Researcher: The target is the DUF7024 domain-containing protein from Pseudomonas syringae.
Target sequence: MIKASGLSHPESWGAWSDRGDIVFRFAKPLPSKFQLVLTAKAFGPNVDKPFEVLVGHRSYPVKLTADNASYTLDIVNVDSADVLTIKVPLPTSPKQLGMSKDDRTLGIGLDQLEIRKVE
Starting nanobody: DVQLVESGGGLVQPGGSLRLSCAASGRTLRDSVTGWFRQAPGKAREFVVAIEHLVTFSDAVSLEGRFTISRDNAKNTVYLQINSLRPEDTAVYYCASDVSSLDFGSYDEEDYDYWGQGTLVTVSS

Modelled complex:
């Protein structure tokens, strides 16, 4: 089973990040080279701010819009890492923004994460 | 007992689309790794795509983005959408599941504990 942290309860479309970074720990190392297709949207002040995808010692920046969309990153995993982290730049709640009573500190609404093995 | 039943195969024209279904009983697919494999006539069975949680695992070279996996937890069913069908996609398509969920997106068929009977997809040439 993939062990995931930093995700709120599942919704029909996916899940929001909560309290900060999303961390996926896999049972086996990620492929040595793969395309990561991130389908997601940014919340509030995170729009057009750099999120960072971490695999091993490498970091891959990506900027998201408020709309759910897909982004492709070319990742090299020379360290045989089994953890993928999505760093959220500005965890912020709808409550802090005066939008609702929701006090989860959101950043990214994750629809899907696709790992397309190249090697 | 765990049972996986594939459906949705058939005869299609090149360039067409099909959606295959894998309905499960005896186990909740939400908490499992579910994968699709295919076996063309005279060939070894090969990995197509897998899903666990919000993560999918595929082979970028062989699929060219034409294969999409999805899951409907309410129906305990996993789907494979196949677009822009080509004659080389002709195969028996198998659904497989790993009840332990210890190995996300394994390309190796020996990592999967349960298998369906398969559904035949034929793309006319």
């Amino acid at each position: 089973m993939i062990k995931a942290s930093g995700l709120s309860h599942p919704e029909s479309w996916g899940a929001w990040s909560d309290r900060g970074d999303i961390v996926f720990r896999f049972a086996k190392p990620l492929p040595s080279k793969f395309q990561l297709v991130l389908t997601a949207k940014a919340f509030g002040p995170n729009v057009d701010k750099p999120f960072e995808v971490l695999v091993g010692h490498r970091s891959y920046p990506v900027k998201l819009t408020a709309d759910n969309a897909s982004y492709t990153l070319d990742i090299v995993n020379v360290d045989s890492a089994d953890v993928l982290t999505i760093k959220v730049p500005l965890p912020t709640s709808p409550k802090q923004l005066g939008m609702s009573k929701d006090d989860r500190t959101l950043g990214i609404g994750l629809d899907q994460l696709e790992i397309r093995k190249v090697e | 007992d765990v049972q996986l039943v594939e459906s949705g195969g058939g005869l299609v024209q090149p360039g067409g689309s099909l959606r295959l279904s894998c309905a499960a009983s005896g186990r909740t697919l939400r908490d499992s790794v579910t994968g699709w494999f295919r076996q063309a006539p005279g060939k070894a069975r090969e990995f197509v795509v897998a899903i666990e949680h919000l993560v999918t695992f595929s082979d970028a070279v062989s699929l060219e983005g034409r294969f999409t996996i999805s899951r409907d937890n309410a129906k305990n069913t996993v789907y494979l959408q196949i677009n822009s069908l080509r004659p080389e996609d002709t195969a028996v398509y198998y659904c497989a599941s790993d009840v332990s969920s210890l190995d996300f997106g394994s390309y190796d068929e020996e990592d999967y504990d349960y298998w369906g009977q398969g559904t035949l997809v034929t793309v006319s040439s």
Every structure and every outcome discussed here is computed, and no experiment stands behind any of them.

Researcher: Counting residues straight along each chain, begin with V55I in CDR2. What does the longer side chain do?

Modeller: V55I is predicted to be harmless: the mutant ranks level with the parent, which stays as it is. Val55 rests against target Ile2, Phe24, Leu113 and Ile115. Ile55 keeps the first three and exchanges Ile115 for Phe26. One nonpolar side chain replaces another in a nonpolar setting, which probably explains the small effect.

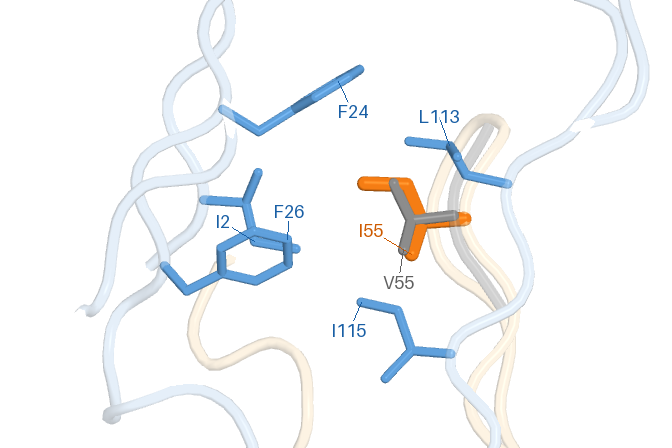
Close-up of V55I, with the old side chain in gray, the new one in orange and target residues Ile2, Phe24, Phe26, Leu113 and Ile115 in blue. Throughout, dashed lines are the polar contacts of just the one model drawn; the text goes by what most predictions agree on, which may be fewer bonds.

Researcher: Next, D111N in CDR3, which removes a negative charge. How does it fare?

Modeller: D111N makes no real difference in silico, so the parent is kept. Asp111 forms a salt bridge with target Lys28, while Asn111 has no lasting contact with the target. Since the ranking holds without that charge pair, the salt bridge seems to contribute little here.

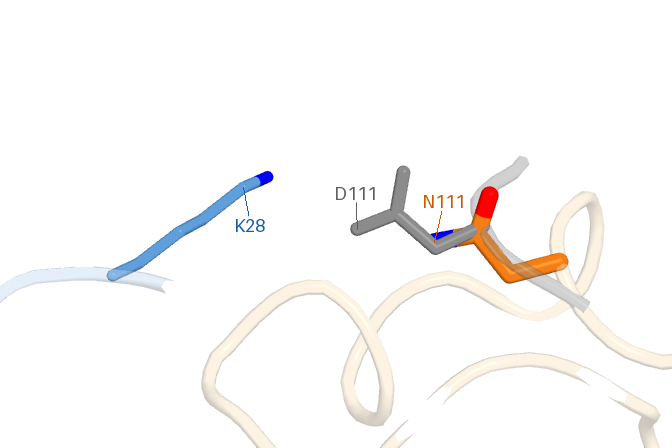
Close-up of D111N beside target Lys28.

Researcher: Now four substitutions together: D31E in CDR1 with L54Q, T56G and S58R in CDR2.

Modeller: D31E + L54Q + T56G + S58R is predicted to be very harmful, and the parent stands. The model finds no binding arrangement it can trust, so the mutant's contacts can't be read. In the parent, Leu54 packs against target Gly14 and Leu110, Thr56 hydrogen-bonds to Gln112, and Ser58 hydrogen-bonds to Glu114. Asp31 only grazes Met1. Losing the nonpolar side chain at 54 may contribute, but the four changes can't be separated.

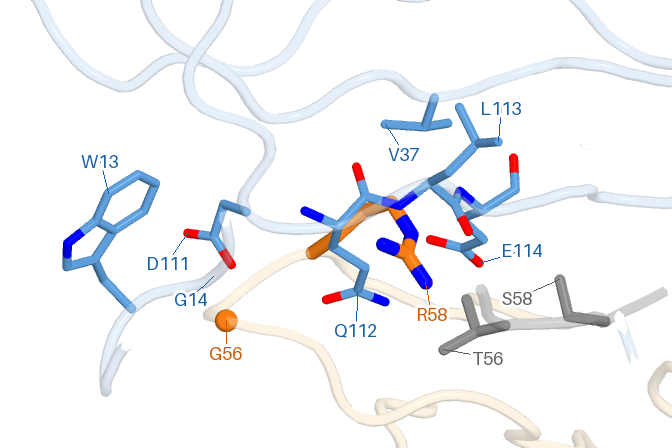
Close-up of S58R and T56G, with the mutant laid onto the parent's pose, near target residues Trp13, Gly14, Val37, Asp111, Gln112, Leu113 and Glu114.

Researcher: Another set of four: E52P and T56V in CDR2, S101G and D103G in CDR3.

Modeller: E52P + T56V + S101G + D103G is predicted to impair binding severely, so none of it is carried forward. Again no dependable pose emerges. The parent's Glu52 touches target Met1 and Ile2 and hydrogen-bonds to the backbone of Ile2. Thr56 hydrogen-bonds to Gln112, Ser101 packs against Met1, and Asp103 makes a salt bridge with Lys28. The combined loss of polar and charged side chains is a plausible cause, though no single substitution can be blamed.

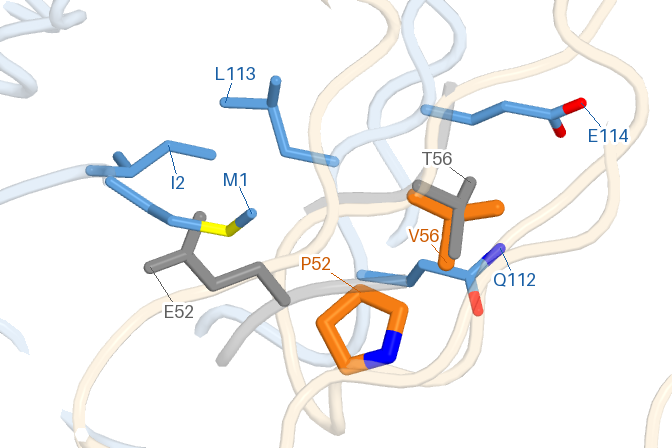
Close-up of T56V and E52P near target residues Met1, Ile2, Gln112, Leu113 and Glu114.

Researcher: F104N changes an aromatic CDR3 residue to a small polar one. What happens?

Modeller: F104N outperforms the parent in silico and becomes the new parent. The contacts don't explain why. Phe104 packs against target Ile2 and Phe26, whereas Asn104 makes only light contact with Met1, Phe26, Ala27 and Lys28. The substitution is tested alone, so the predicted gain does belong to it, but its origin remains open.

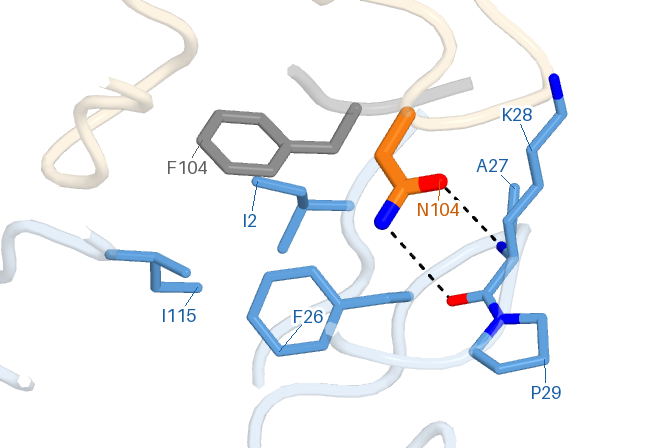
Close-up of F104N near target residues Ile2, Phe26, Ala27, Lys28, Pro29 and Ile115.

Researcher: With Asn104 in place, take S101G by itself, also in CDR3.

Modeller: S101G is predicted to be neutral, and the parent keeps Ser101. In this parent, the residue merely brushes target Met1, and Gly101 does the same. The serine side chain was probably doing little at the interface, so removing it costs little.

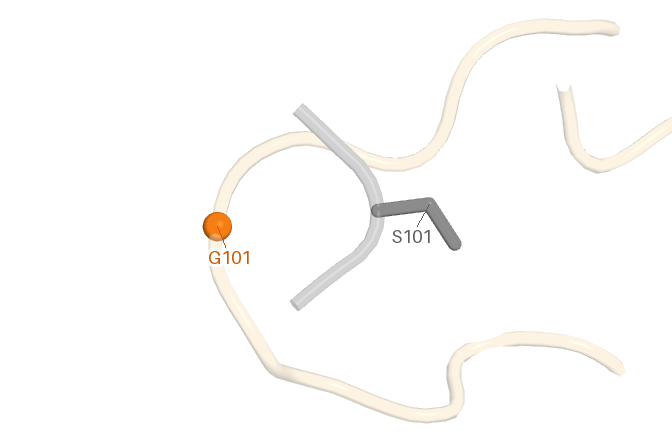
Close-up of S101G, with the old binder laid onto the new pose and no target residue close enough to be drawn.

Researcher: Three at once now: H53W and S58T in CDR2, plus D103L in CDR3.

Modeller: H53W + S58T + D103L is predicted to improve binding, and all three substitutions enter the parent. His53 only grazes target Leu7, while Trp53 packs against Ala4 and Leu7. Thr58 keeps serine's hydrogen bond to Glu114 and also packs against that residue. Asp103 had only a backbone pairing with Met1; Leu103 packs against Phe24 and Phe26 and pairs with the backbone of Ala27. Added nonpolar surface is a reasonable explanation, but the share of each change is unknown.

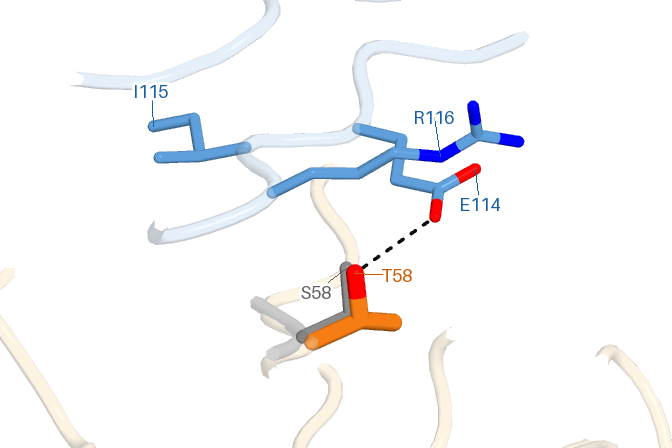
Close-up of S58T near target residues Glu114, Ile115 and Arg116.

Researcher: What about D59E in CDR2 with L102M and G105F in CDR3?

Modeller: D59E + L102M + G105F underperforms the parent by a wide margin in silico and is dropped. Residue 59 grazes target Lys117 before and after. Leu102 packs against Phe26 and Ala27, but Met102 keeps only Ala27. Phe105 lightly touches Lys28, where Gly105 had no lasting contact. Nearby, Tyr107 loses its hydrogen bond to the backbone of Ile115. The bulk of phenylalanine in place of glycine may disturb CDR3, though this set can't prove it.

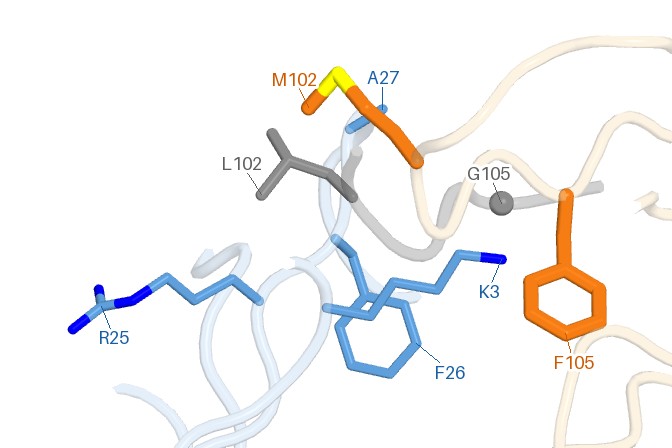
Close-up of L102M and G105F near target residues Lys3, Arg25, Phe26 and Ala27.

Researcher: F57Y is a single change in CDR2 that keeps the ring and adds a hydroxyl. Does that matter?

Modeller: F57Y is predicted to be helpful, and Tyr57 joins the parent. Both side chains pack against target Phe26 and Ile115, so the direct contacts don't account for the gain. The hydroxyl has no listed partner. Differences appear elsewhere: Ala60 now packs against Val118, Leu103 reaches Arg25, and the backbone of Leu102 hydrogen-bonds to Lys3. Whether these cause the improvement is uncertain.

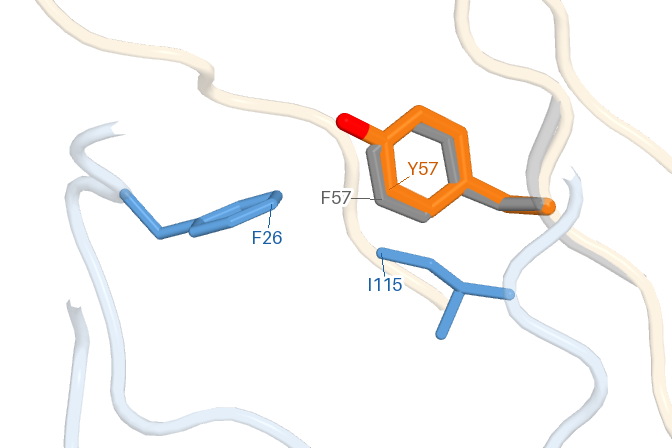
Close-up of F57Y near target residues Phe26 and Ile115.

Researcher: Then T56I, alone, at the middle of CDR2?

Modeller: T56I leaves the predicted ranking essentially unchanged, so Thr56 stays for now. The threonine hydrogen-bonds to target Gln112. Ile56 gives that up but packs against Gln112 and Glu114, and the backbone pairing with Leu113 and Ile115 is intact in both. A polar contact appears to be traded for packing at roughly equal value.

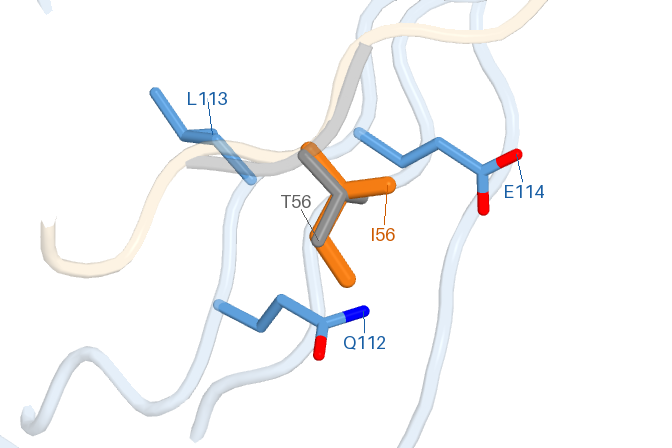
Close-up of T56I near target residues Gln112, Leu113 and Glu114.

Researcher: Here T56I returns in company: L54I + T56I in CDR2 and S101G + Y107W in CDR3.

Modeller: L54I + T56I + S101G + Y107W is predicted to improve binding, and all four substitutions are carried forward. Ile54 retains leucine's packing against target Leu110. Ile56 repeats the trade just described, and Gly101 lightly touches Ile2 and Lys3. Tyr107 hydrogen-bonds to the backbone of Ile115 and packs against Lys117; Trp107 loses that bond but packs against Pro31, Ile115 and Lys117. T56I and S101G were each neutral alone, so tryptophan's larger aromatic surface is a likely contributor, although L54I or the combination could matter too.

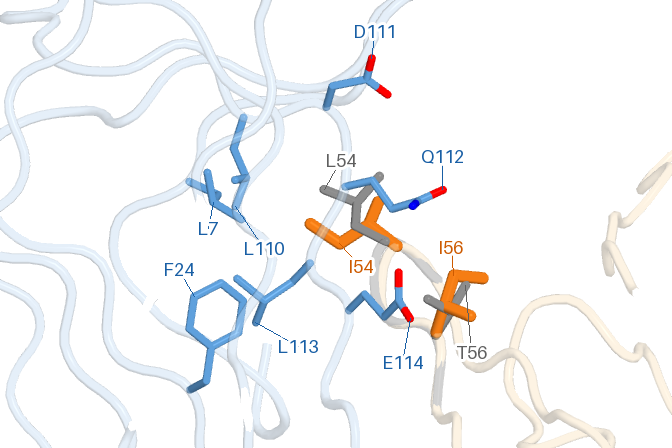
Close-up of T56I and L54I near target residues Leu7, Phe24, Leu110, Asp111, Gln112, Leu113 and Glu114.

Researcher: From that parent, try S32E in CDR1 with V55E and I56K in CDR2.

Modeller: S32E + V55E + I56K is predicted to be very harmful, and the parent is unchanged. The model offers no reliable pose. In the parent, Ser32 has no lasting target contact, Val55 packs against target Leu113 and Ile115, and Ile56 packs against Gln112 and Glu114. Placing a charge at position 55, against nonpolar neighbours, is probably unfavourable, but the three substitutions are not separated.

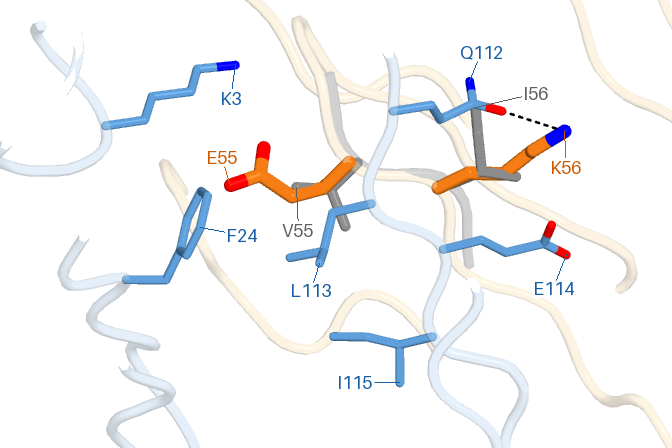
Close-up of I56K and V55E near target residues Lys3, Phe24, Gln112, Leu113, Glu114 and Ile115.

Researcher: Four CDR3 substitutions next: G101N, L102M, L103W and D108N.

Modeller: G101N + L102M + L103W + D108N is predicted to impair binding, so the parent remains. Leu102 packs against target Arg25, Phe26 and Ala27, yet Met102 holds no lasting contact. Leu103 packs against Lys3, Phe24, Arg25 and Phe26 and pairs with the backbones of Arg25 and Ala27. Trp103 instead covers Ala27 through Pro31, without that pairing. Residues 101 and 108 go from light contact to none. The larger side chain at 103 may not fit the leucine's place, but the set doesn't isolate it.

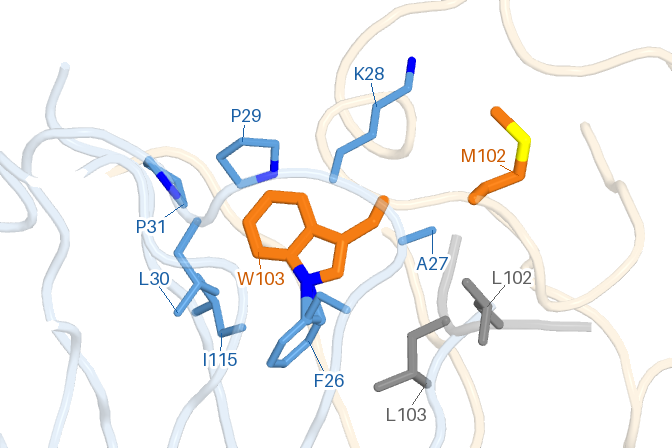
Close-up of L103W and L102M, with the old binder laid onto the new pose, near target residues Phe26, Ala27, Lys28, Pro29, Leu30, Pro31 and Ile115.

Researcher: And W53R + I54G + T58S, all in CDR2?

Modeller: W53R + I54G + T58S underperforms in silico, and nothing is kept. Trp53 packs against target Ala4, Leu7 and Phe24; Arg53 packs against Met1 instead. Gly54 keeps the backbone pairing with Leu113 but loses isoleucine's packing against Leu110. Ser58 still hydrogen-bonds to Glu114 without packing on it. The whole pose also shifts. Reduced nonpolar contact is the likeliest reason, shared among the changes in unknown proportion.

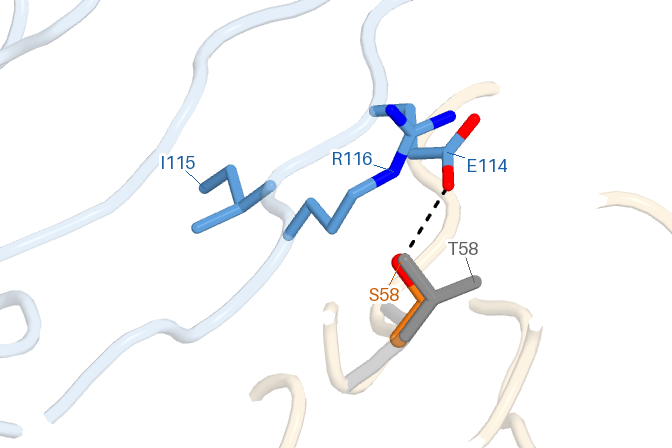
Close-up of T58S near target residues Glu114, Ile115 and Arg116.

Researcher: Consider I54M, V55I and Y57M in CDR2 with W107D in CDR3.

Modeller: I54M + V55I + Y57M + W107D is predicted to be far worse than the parent, which stands. Met54 preserves the packing against target Leu110, Ile55 reaches Ile2, Phe24, Phe26 and Leu113, and Met57 touches Ile115 and Lys117. Asp107 gains a salt bridge with Lys117 but gives up tryptophan's contacts with Pro31 and Ile115. That lost aromatic surface may weigh heavily, though the pose shifts and the four effects are entangled.

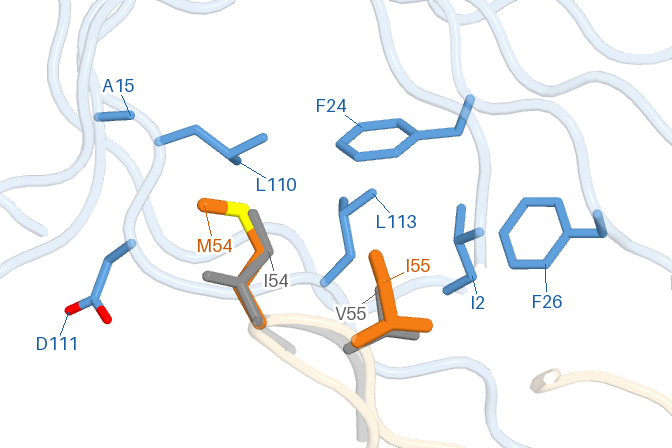
Close-up of I54M and V55I near target residues Ile2, Ala15, Phe24, Phe26, Leu110, Asp111 and Leu113.

Researcher: G105W puts a large ring at a CDR3 glycine. Alone, what does it do?

Modeller: G105W is predicted to be strongly harmful, and Gly105 stays. On contacts alone this is surprising: glycine only grazes target Phe26, while Trp105 packs against Phe26, Lys28, Pro29, Leu30 and Pro31 and hydrogen-bonds to the backbones of Lys28 and Pro29. The contacts don't explain the drop; perhaps the sheer size of the side chain strains the loop.

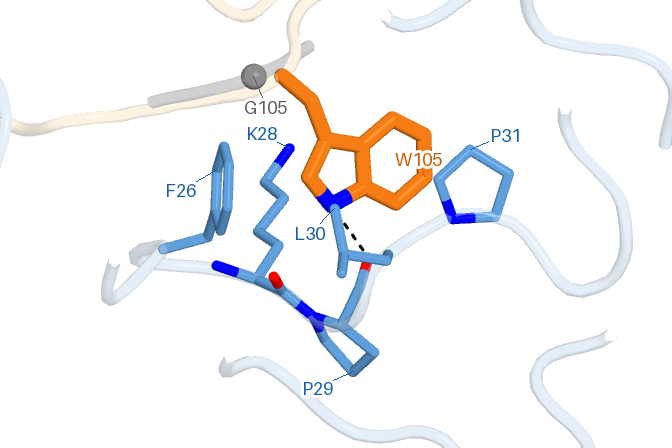
Close-up of G105W near target residues Phe26, Lys28, Pro29, Leu30 and Pro31.

Researcher: Back to position 111 in CDR3, this time with D111Y.

Modeller: D111Y is predicted to be harmless, with no gain to carry forward. Asp111 packs against target Lys28 and forms a salt bridge with it; Tyr111 keeps only the packing. Asn104 picks up a hydrogen bond to Lys28. As with D111N, losing the charge pair has little predicted cost.

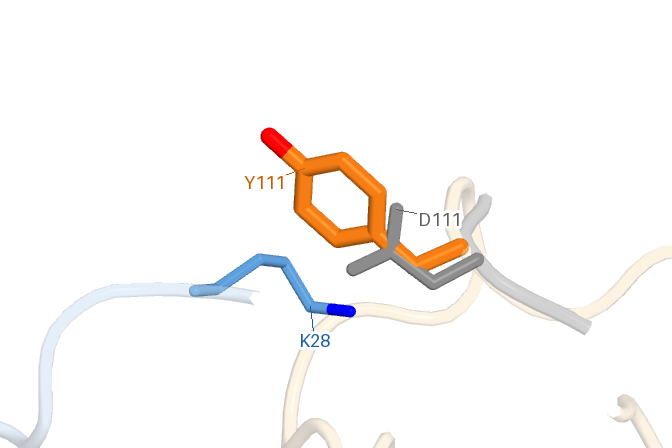
Close-up of D111Y beside target Lys28.

Researcher: What of V55M in CDR2 with G105F and W107E in CDR3?

Modeller: V55M + G105F + W107E is predicted to impair binding badly, and the parent is retained. Met55 packs against target Phe24, Phe26 and Leu113, and Phe105 against Phe26 and Ile115. Glu107 forms a salt bridge with Lys117 but loses Pro31 and Ile115. Bulk at 105 and the missing aromatic ring at 107 are both plausible causes, and this mutant can't divide the blame.

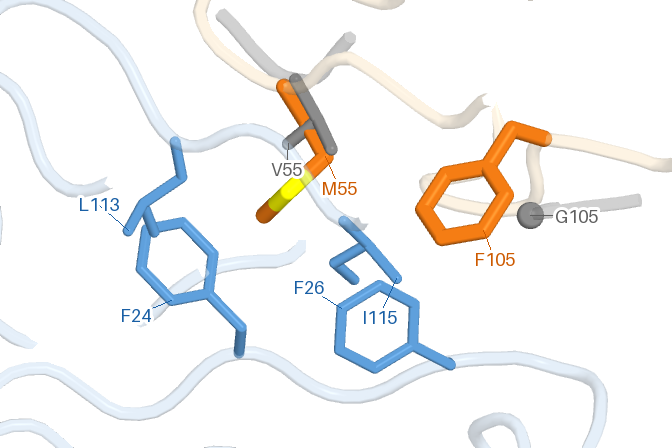
Close-up of V55M and G105F near target residues Phe24, Phe26, Leu113 and Ile115.

Researcher: Which design leads at the end, and how does it compare with the start?

Modeller: The leader is the parent that took in L54I + T56I + S101G + Y107W, on top of F104N, H53W + S58T + D103L, and F57Y. It far outperforms the starting nanobody in silico, with a confidently predicted interface.
Final design: DVQLVESGGGLVQPGGSLRLSCAASGRTLRDSVTGWFRQAPGKAREFVVAIEWIVIYTDAVSLEGRFTISRDNAKNTVYLQINSLRPEDTAVYYCASDVSGLLNGSWDEEDYDYWGQGTLVTVSS

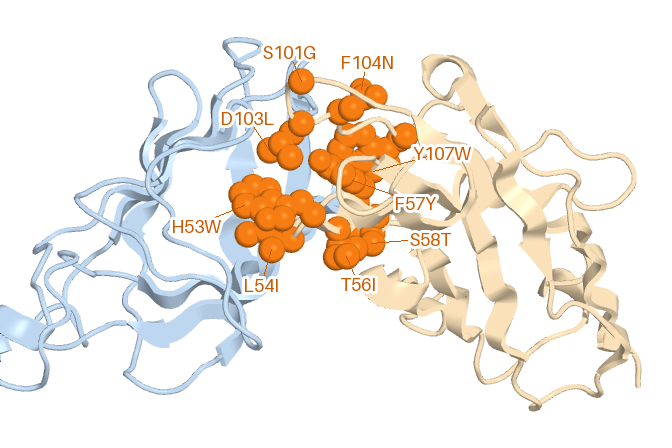
The whole final complex, with the target in pale blue, the binder in pale orange and the side chains that differ from the start as orange spheres.

Researcher: So what does this target want from a binder?

Modeller: The predictions favor a CDR2 that pairs by backbone with the target strand from Leu113 to Lys117, supported by packing from CDR3.

In CDR2, position 53 favors tryptophan over the target's Ala4, Leu7 and Phe24, though it was only tested in groups. Position 54 suits leucine or isoleucine against Leu110. Position 55 suits valine, with isoleucine equal when tested alone; the set that put glutamate there failed. Position 56 accepts threonine or isoleucine. At 57, tyrosine beats phenylalanine for reasons the contacts don't show. At 58, a small hydroxyl side chain reaches Glu114, with threonine adding packing. Glu52 is worth keeping for its salt bridge with Lys3.

In CDR3, leucines at 102 and 103 cover the stretch from Phe24 to Ala27, and tryptophan at 107 covers Pro31, Ile115 and Lys117. Asparagine at 104 helps, unexplained. Positions 101 and 111 are forgiving: serine or glycine serves at the first, and aspartate, asparagine or tyrosine at the second.

The clearest thing to avoid is tryptophan at 105, harmful by itself; phenylalanine there appeared only in failing sets. Acidic residues at 107 also appeared only in failing sets, despite their salt bridge with Lys117. More contacts, then, don't guarantee a better predicted binder.